Mutational study of a minibinder against the acetyltransferase NatE

The surface covered by the binder was formed by two helical segments of the target and the strands and turn beside them. It offered hydrophobic side chains mixed with lysines and polar groups. The target was the N-terminal methionine N(alpha)-acetyltransferase NatE from Mucoromycota, possibly a single domain of it, and the binder was an 85-residue helical protein. All structures and effects described here were computed, and none came from a binding experiment.

Target sequence: MSPTKVASQRVALGDITPNNIGQLRKLHNVLFPVKYDDKCYNNILEAGELAKLVYYNDVCVGAVCSQKNGEKIEVLTLGVLKPYRGLGLGQTLLNHILDQAKERGSTSIDAYVQTSDDSAVAFYKHHGFELISTEKDYFKQLDQKDAYVFSKSTASSQ

Starting binder sequence: SSFAEAMIDIIDKAKKKFRQIYLANKDEDGAARRAKLERYKRKRISAIRRYYEENADDLDEEEVEVVEEAADPMDIIYLEYVDNQ

Here is the predicted structure of the unmutated complex.
Amino acid sequence: MSPTKVASQRVALGDITPNNIGQLRKLHNVLFPVKYDDKCYNNILEAGELAKLVYYNDVCVGAVCSQKNGEKIEVLTLGVLKPYRGLGLGQTLLNHILDQAKERGSTSIDAYVQTSDDSAVAFYKHHGFELISTEKDYFKQLDQKDAYVFSKSTASSQ
Amino acid sequence: SSFAEAMIDIIDKAKKKFRQIYLANKDEDGAARRAKLERYKRKRISAIRRYYEENADDLDEEEVEVVEEAADPMDIIYLEYVDNQ
């Protein structure tokens, strides 16, 4: 007996591949003022489960790109196209990275957020991240170069 | 919002139309097929933008941003059909 097929089929995560990397490049261009270079995208193609696309009704509408740095996972980009915000898609992406942090034994997830991006600040605070520092000149390409570093501990199972 | 939901519906229907165009032209030369997909993309984006620009007095700042970003899912869908050739 199938309870609710439509609800379970609306949202899916997908792998980032050479065939769909152009979609990720477009998402980044729309969502973030920073231009990412080819080395960044090559690293994303090797990131495995640390980088994922999110689909709503089979339309690619968001992504998370993160990397392991020692005992931490660093979220480099996380975003959802504006028409699709408020549907829990950002939470779906973030929960996937939280699961990855637990599976890998990472001690924290750190996210770098533009100081002018009030939506992102509210998003990370809502999900239990704590502002731990401001990184000066992190976004060298921007007028507002500084980044908030939001962090959530993943060191222990409660 | 009902405004964002209407935009999502428009995008969902456009996805189906991109698929129809792709399938109807799958035996065509790849450049010809790509040109038809690109023409549909541009036409649809223009129609969305023109409709909402004509109604801009009724839109708040957030709604204007949604309209400006509605074209971006069209670009992403277009890339799906040309990159996956």
């Amino acid at each position: 007996m199938s309870p609710t097929k439509v609800a379970s089929q609306r949202v899916a995560l997908g792998d980032i591949t050479p065939n769909n990397i152009g979609q990720l490049r477009k998402l980044h261009n729309v969502l973030f003022p920073v231009k990412y270079d080819d080395k960044c995208y090559n690293n994303i193609l090797e990131a495995g489960e640390l980088a994922k696309l999110v689909y709503y009704n089979d339309v690619c509408v968001g992504a998370v790109c993160s990397q392991k740095n020692g005992e931490k996972i660093e979220v480099l980009t996380l975003g959802v196209l504006k028409p699709y915000r408020g549907l829990g898609l950002g939470q779906t992406l973030l929960n996937h990275i939280l699961d990855q942090a637990k599976e890998r034994g990472s001690t924290s997830i750190d996210a770098y957020v533009q100081t002018s991006d009030d939506s992102a600040v509210a998003f990370y605070k809502h999900h239990g991240f704590e502002l731990i520092s401001t990184e000066k000149d992190y976004f060298k390409q921007l007028d507002q170069k500084d980044a908030y570093v939001f962090s959530k501990s993943t060191a222990s199972s409660q | 919002s009902s405004f964002a939901e209407a935009m999502i519906d428009i995008i969902d229907k456009a996805k189906k139309k991109f698929r129809q165009i792709y399938l109807a032209n799958k035996d065509e030369d790849g450049a010809a097929r790509r040109a038809k997909l690109e023409r549909y993309k541009r036409k649809r984006i223009s129609a969305i933008r023109r409709y909402y620009e004509e109604n801009a007095d009724d839109l708040d700042e957030e709604e204007v941003e949604v309209v400006e970003e509605a074209a971006d899912p069209m670009d992403i869908i277009y890339l799906e059909y040309v990159d996956n050739q």

In the starting model, the binder's first helix laid I8, I11, D12 and K15 across target residues Y56 to V59 and Y84. Its third helix ran from target K82 and P83, past V30 and L81, to Q23 and K26. All mutations were in the binder, and each mutant was built on the running best and compared with it.

The I11V mutant was predicted to bind about as well as the starting design and was not retained. Isoleucine had touched target V59 and Y84, whereas valine, shorter by one carbon, reached only V59. The contact with the tyrosine therefore seemed dispensable.

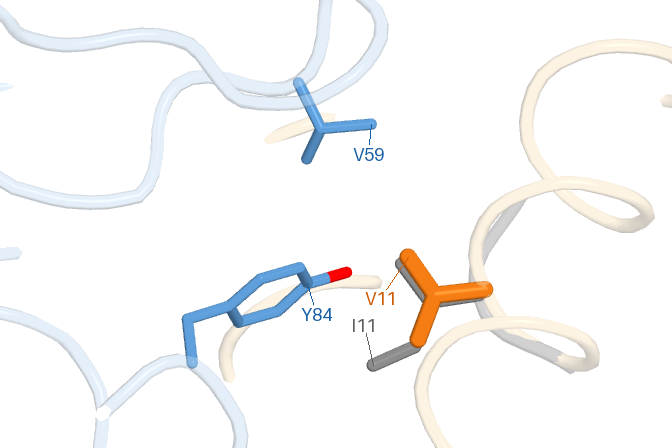
I11V beside target V59 and Y84, with the old side chain in gray, the new one in orange and target residues in blue. Each close-up shows one of several predicted models, with close polar atoms joined by dashes; some don't hold up in repeat predictions, and the text doesn't count them.

E65I with E80L was predicted to destabilize the complex greatly. Binder E65 had formed a salt bridge with target K82, while E80 had only grazed target Q23. Isoleucine cannot pair with a charge, which may have contributed, but the mutant could not be placed reliably on the target and the two effects could not be separated.

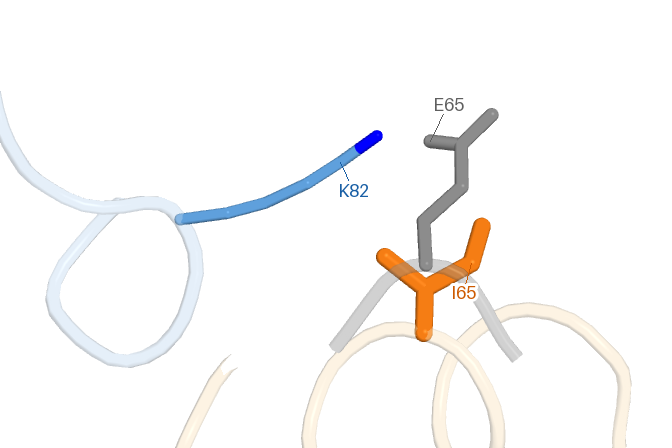
E65I shown with target K82.

With I76F, the modelled interaction became weaker. Isoleucine had nestled among target Q23, K26, L27, C60 and L81. Phenylalanine kept K26, L27 and L81 and made a backbone hydrogen bond with Q23, but lost C60, suggesting that the ring fitted this hollow less well.

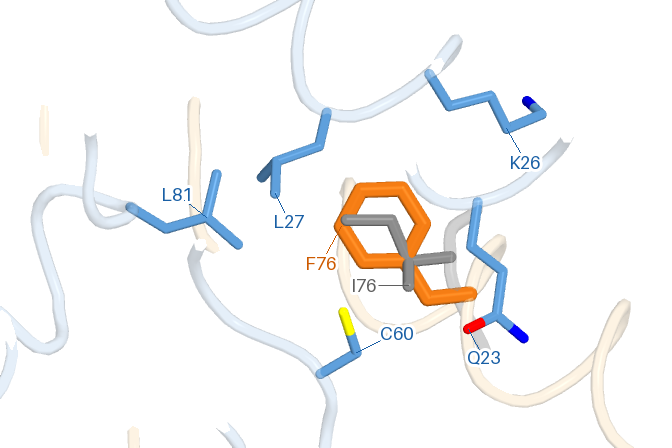
I76F among target Q23, K26, L27, C60 and L81.

The pair I76L and L79F was also predicted to bind worse. Leucine made the same contacts as phenylalanine had at position 76, again missing target C60. F79 spread from target K26 onto G22 and Q23, but binder D75 lost its salt bridge with K26, and binder I11 left target V59. Either mutation could have been responsible.

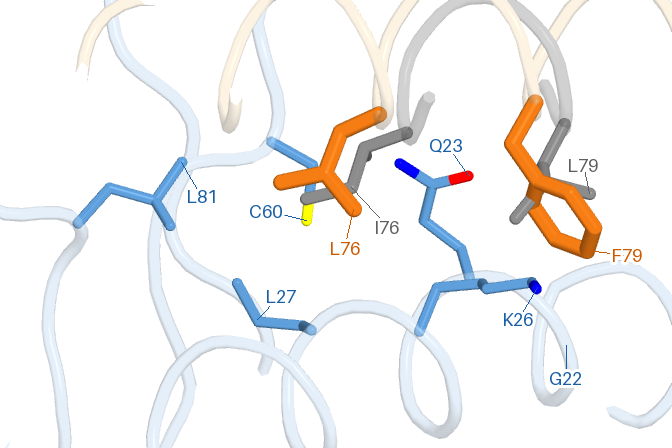
I76L and L79F with target G22, Q23, K26, L27, C60 and L81.

I76V left the modelled interaction essentially unchanged and was set aside. Valine gave up target K26, L27 and L81 but stayed against Q23 and C60, while binder P73 gained target Y84. The backbone hydrogen bond with Q23 appeared here too, so it did not distinguish the outcomes. Branching at the beta carbon and contact with C60, both shared with isoleucine, plausibly mattered more than bulk.

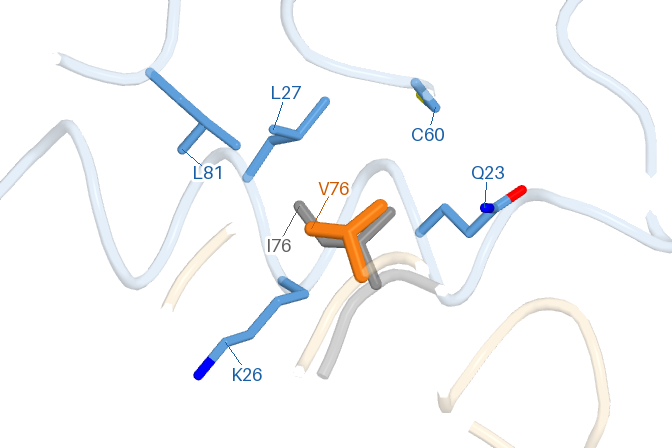
I76V among target Q23, K26, L27, C60 and L81.

Combining K15R and I77M made the modelled interaction much weaker. Binder K15 had hydrogen-bonded to the backbone of target D58, and both K15 and I77 had rested against target V59. Each replacement preserved the general chemistry while changing the shape, but with no dependable model of the bound mutant, the cause remained unclear.

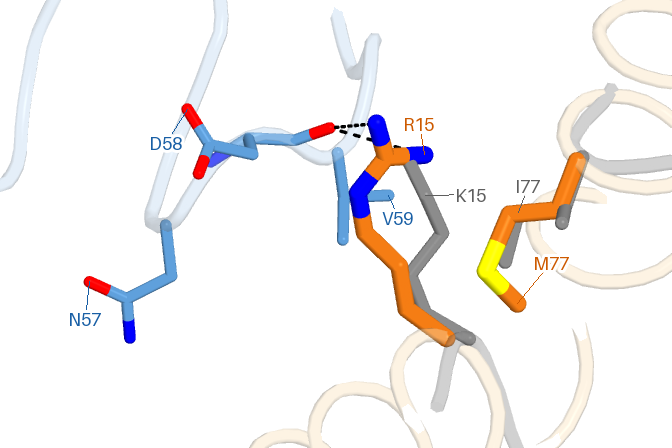
K15R and I77M near target N57, D58 and V59.

The mutant carrying I76L and D83L was predicted to bind far worse. Its binding arrangement was uncertain, so the new contacts could not be read. It replaced the isoleucine in the hollow and put a hydrophobic group where aspartate had skimmed target N19 and G22. Both I76L mutants had now fared poorly, though each carried a second mutation.

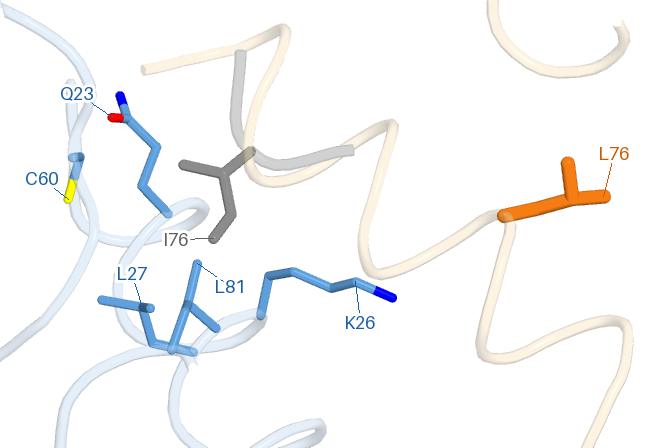
I76L, laid onto the earlier design's pose, with target Q23, K26, L27, C60 and L81.

E80Q was predicted to stabilize the complex, and this mutant became the running best. Where glutamate had hardly met target Q23, glutamine lay against it and hydrogen-bonded to the backbone of target D58 and C60. An amide can donate hydrogen bonds, as a charged carboxylate cannot, and it avoids placing negative charge near D58, which probably explained the gain. Binder L79 and D83 also engaged target Q23, and D83 met N19, while binder I76 lost Q23 and I11 lost target V59.

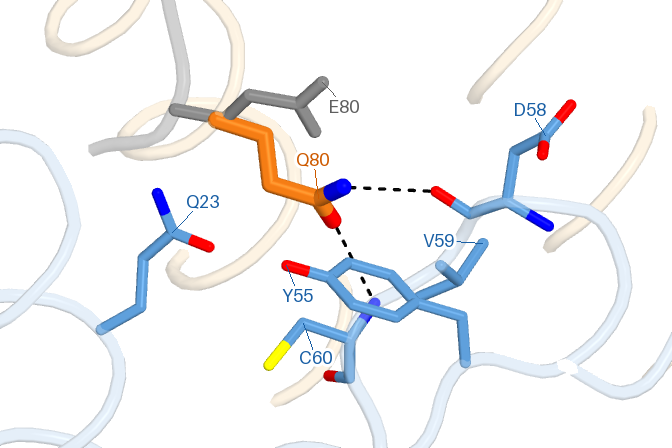
E80Q with target Q23, Y55, D58, V59 and C60.

When I11V and P73A were added, the modelled interaction grew much stronger, and both joined Q80 in the running best. Position 11 traded target Y84 for V59, and position 73 largely withdrew from target L81. Meanwhile, binder E69 gained target V30 and L81, and binder A4 reached target P83. Replacing a proline with alanine may have let the third helix settle more closely. The earlier neutral result for I11V pointed toward P73A, but that test lacked Q80, and P73A was never examined alone.

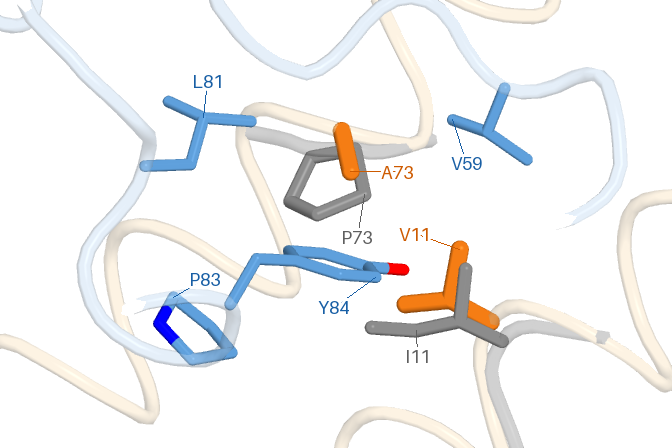
I11V and P73A with target V59, L81, P83 and Y84.

K15Y made no appreciable difference to predicted binding and was not adopted. In the running best, the lysine lay against target D58 and V59 without its original hydrogen bond. Tyrosine covered the same residues, implying that a positive charge was unnecessary there.

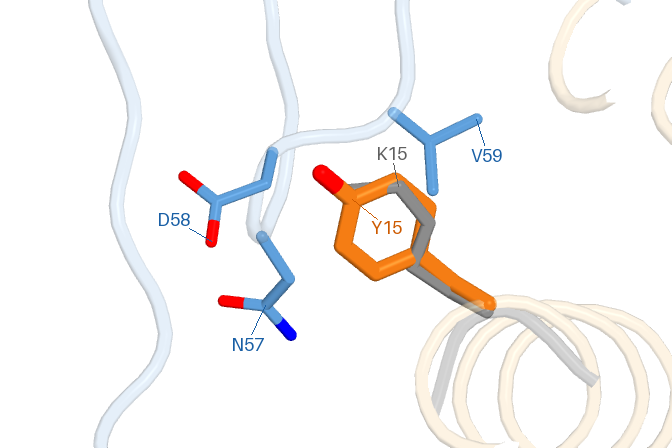
K15Y beside target N57, D58 and V59.

V66I was predicted neither to stabilize nor to destabilize the complex, so valine stayed. Both side chains leaned on target K82 and P83, and the extra carbon found no new partner.

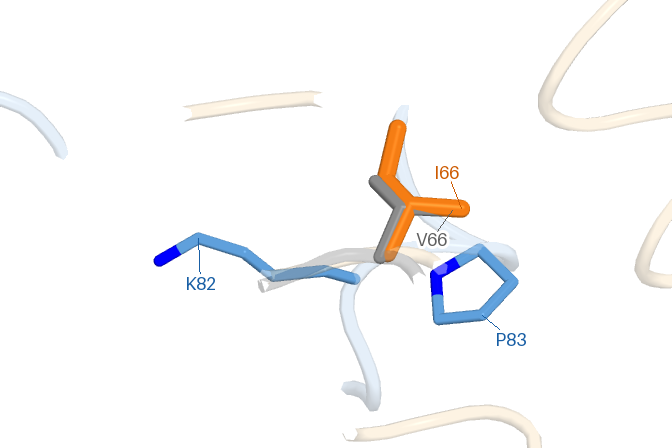
V66I beside target K82 and P83.

For K15Y together with E62R, the modelled interaction held about steady, and the running best stood. Tyrosine again covered target D58 and V59, and neither residue at position 62 made lasting contact with the target. Binder E65 lost its salt bridge with target K82 at no evident cost, so losing that bridge alone seemed unlikely to explain the earlier result for E65I with E80L.

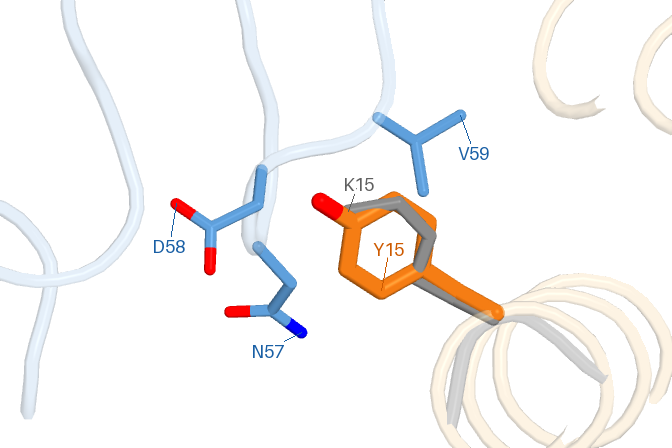
K15Y, from the mutant with E62R, near target N57, D58 and V59.

The E69W mutant was predicted to bind much worse. Glutamate had lain along target V30, L81, K82 and P83 and hydrogen-bonded to the backbone of K82. Tryptophan kept L81 and P83 and reached Y84, but gave up V30 and K82, including the hydrogen bond. Binder I8 also lost target Y56, and V66 lost target K82. The large ring probably disturbed the seating of both helices while removing a polar anchor.

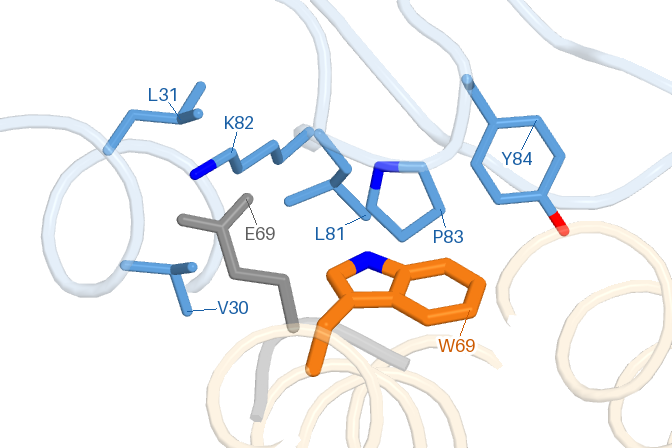
E69W among target V30, L31, L81, K82, P83 and Y84.

With D75E, predicted binding stayed much the same, and aspartate was retained. The longer glutamate still touched target K26 but no longer formed the salt bridge. Binder D72, which also paired with that lysine in the running best, may have made the loss tolerable.

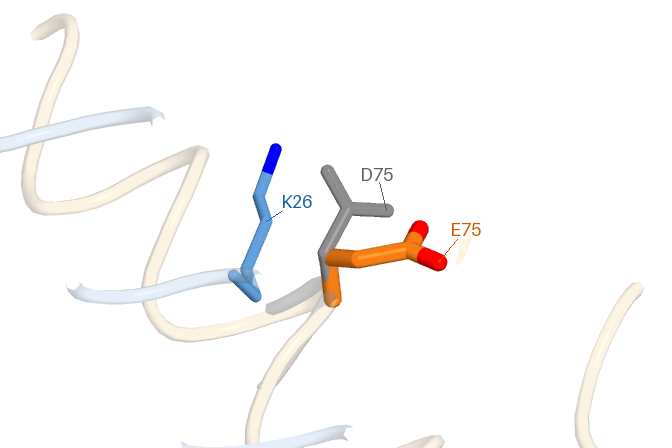
D75E beside target K26.

V66I combined with D83N had little effect on the modelled interaction and was not carried forward. Isoleucine again met target K82 and P83. Aspartate had only brushed target N19, G22 and Q23, and asparagine brushed just N19. Binder I76 regained target Q23 while Q80 lost target V59, shifts that apparently mattered little overall.

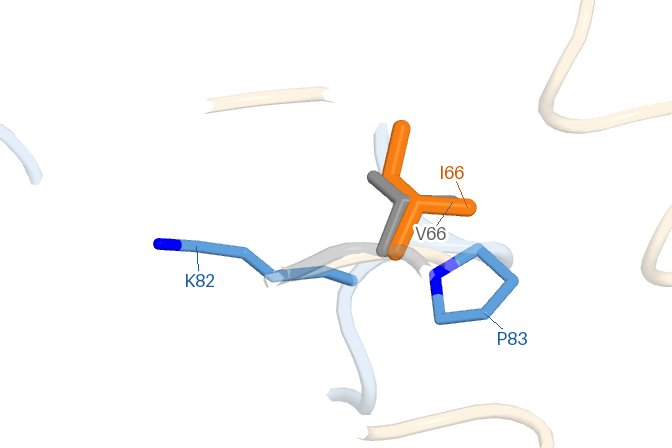
V66I, from the mutant with D83N, near target K82 and P83.

D72A and N84L together left the predicted stability of the complex about level, and neither was kept. Alanine preserved the contact with target V30 but not the salt bridge with K26, for which binder D75 remained available. Position 84 lost its faint touch on target N19, binder D83 gained a backbone hydrogen bond with N19, and binder I8 lost target Y56.

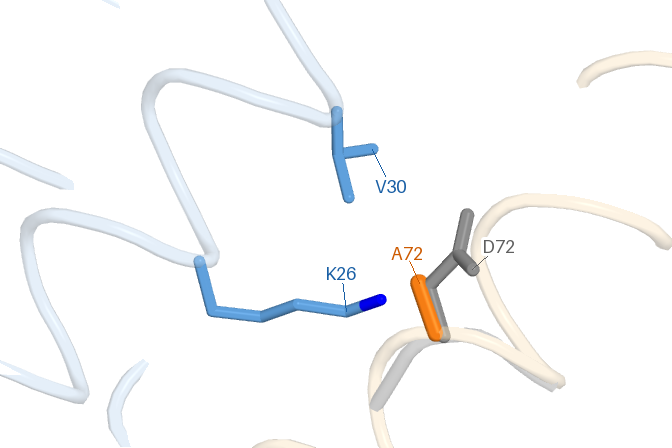
D72A with target K26 and V30.

The mutant with S1G and K15Y was predicted to bind much like the running best and did not replace it. Position 1 stayed clear of the target, and tyrosine once more lay against target D58 and V59. Binder D12 lost its contact and hydrogen bond with target N57, suggesting that this link was not essential.

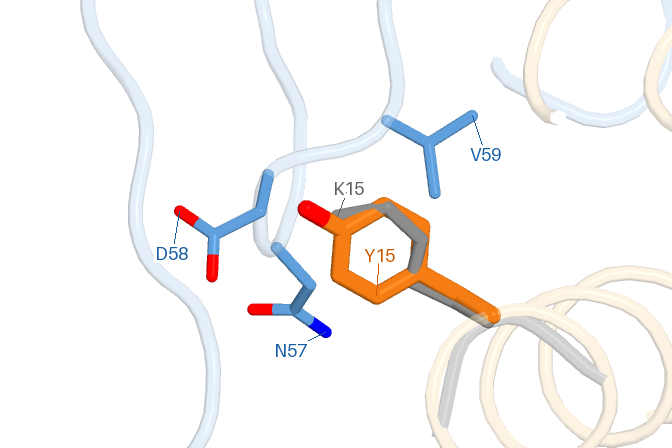
K15Y, from the mutant with S1G, near target N57, D58 and V59.

I8K with E69Y was predicted to destabilize the complex severely. Lysine kept target P83 and Y84 but lost Y56, bringing a charge to a largely nonpolar patch. Tyrosine retained the neighbours of E69 but not its hydrogen bond to the target K82 backbone. Binder D12 drew back from target N57, and V66 from K82. The two mutations were not separated, although the loss of that hydrogen bond echoed E69W.

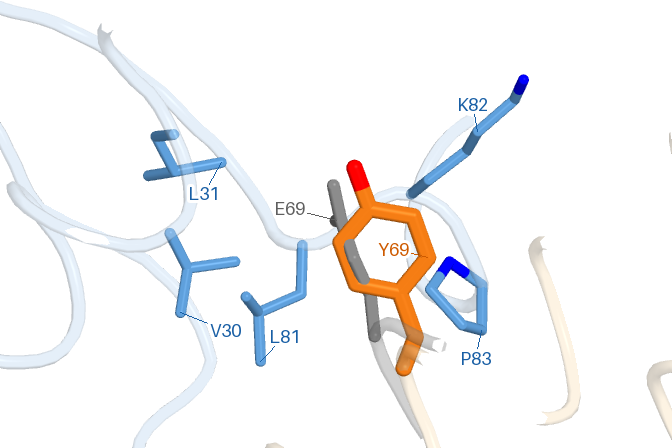
E69Y with target V30, L31, L81, K82 and P83.

The best design overall carried I11V, P73A and E80Q. It was predicted to bind far better than the starting design, and its interface was modelled with confidence.

Final binder sequence: SSFAEAMIDIVDKAKKKFRQIYLANKDEDGAARRAKLERYKRKRISAIRRYYEENADDLDEEEVEVVEEAADAMDIIYLQYVDNQ

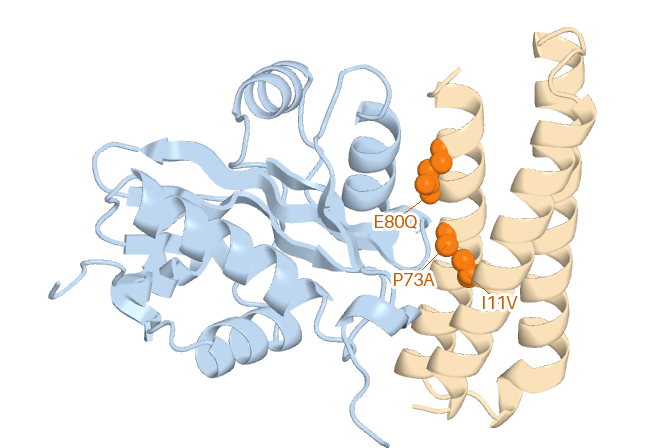
The whole final complex, with the target in pale blue, the binder in pale orange and side chains that differ from the start as orange spheres.

Taken together, the predictions favored a binder whose third helix satisfied the target's backbone and fitted its hydrophobic hollow. Position 80 was best served by glutamine, bonding to the backbone of target D58 and C60, and position 69 by glutamate, bonding to that of K82. Position 76 suited a beta-branched residue, isoleucine or valine, that reached C60. Alanine at 73 was favored in combination with valine at 11. Hydrophobic residues at 8, 66 and 77 completed the contacts with target Y56, Y84, P83 and V59, although the need for them was not tested separately.

The predictions were more permissive at the edges, where position 15 accepted lysine or tyrosine and individual salt bridges to target K26 or K82 could be lost. They argued against aromatic rings at 69 and 76 and, less directly, against leucine at 76. The combinations E65I with E80L, K15R with I77M, I76L with D83L, and I8K with E69Y were also ones to avoid, each being predicted to weaken binding greatly.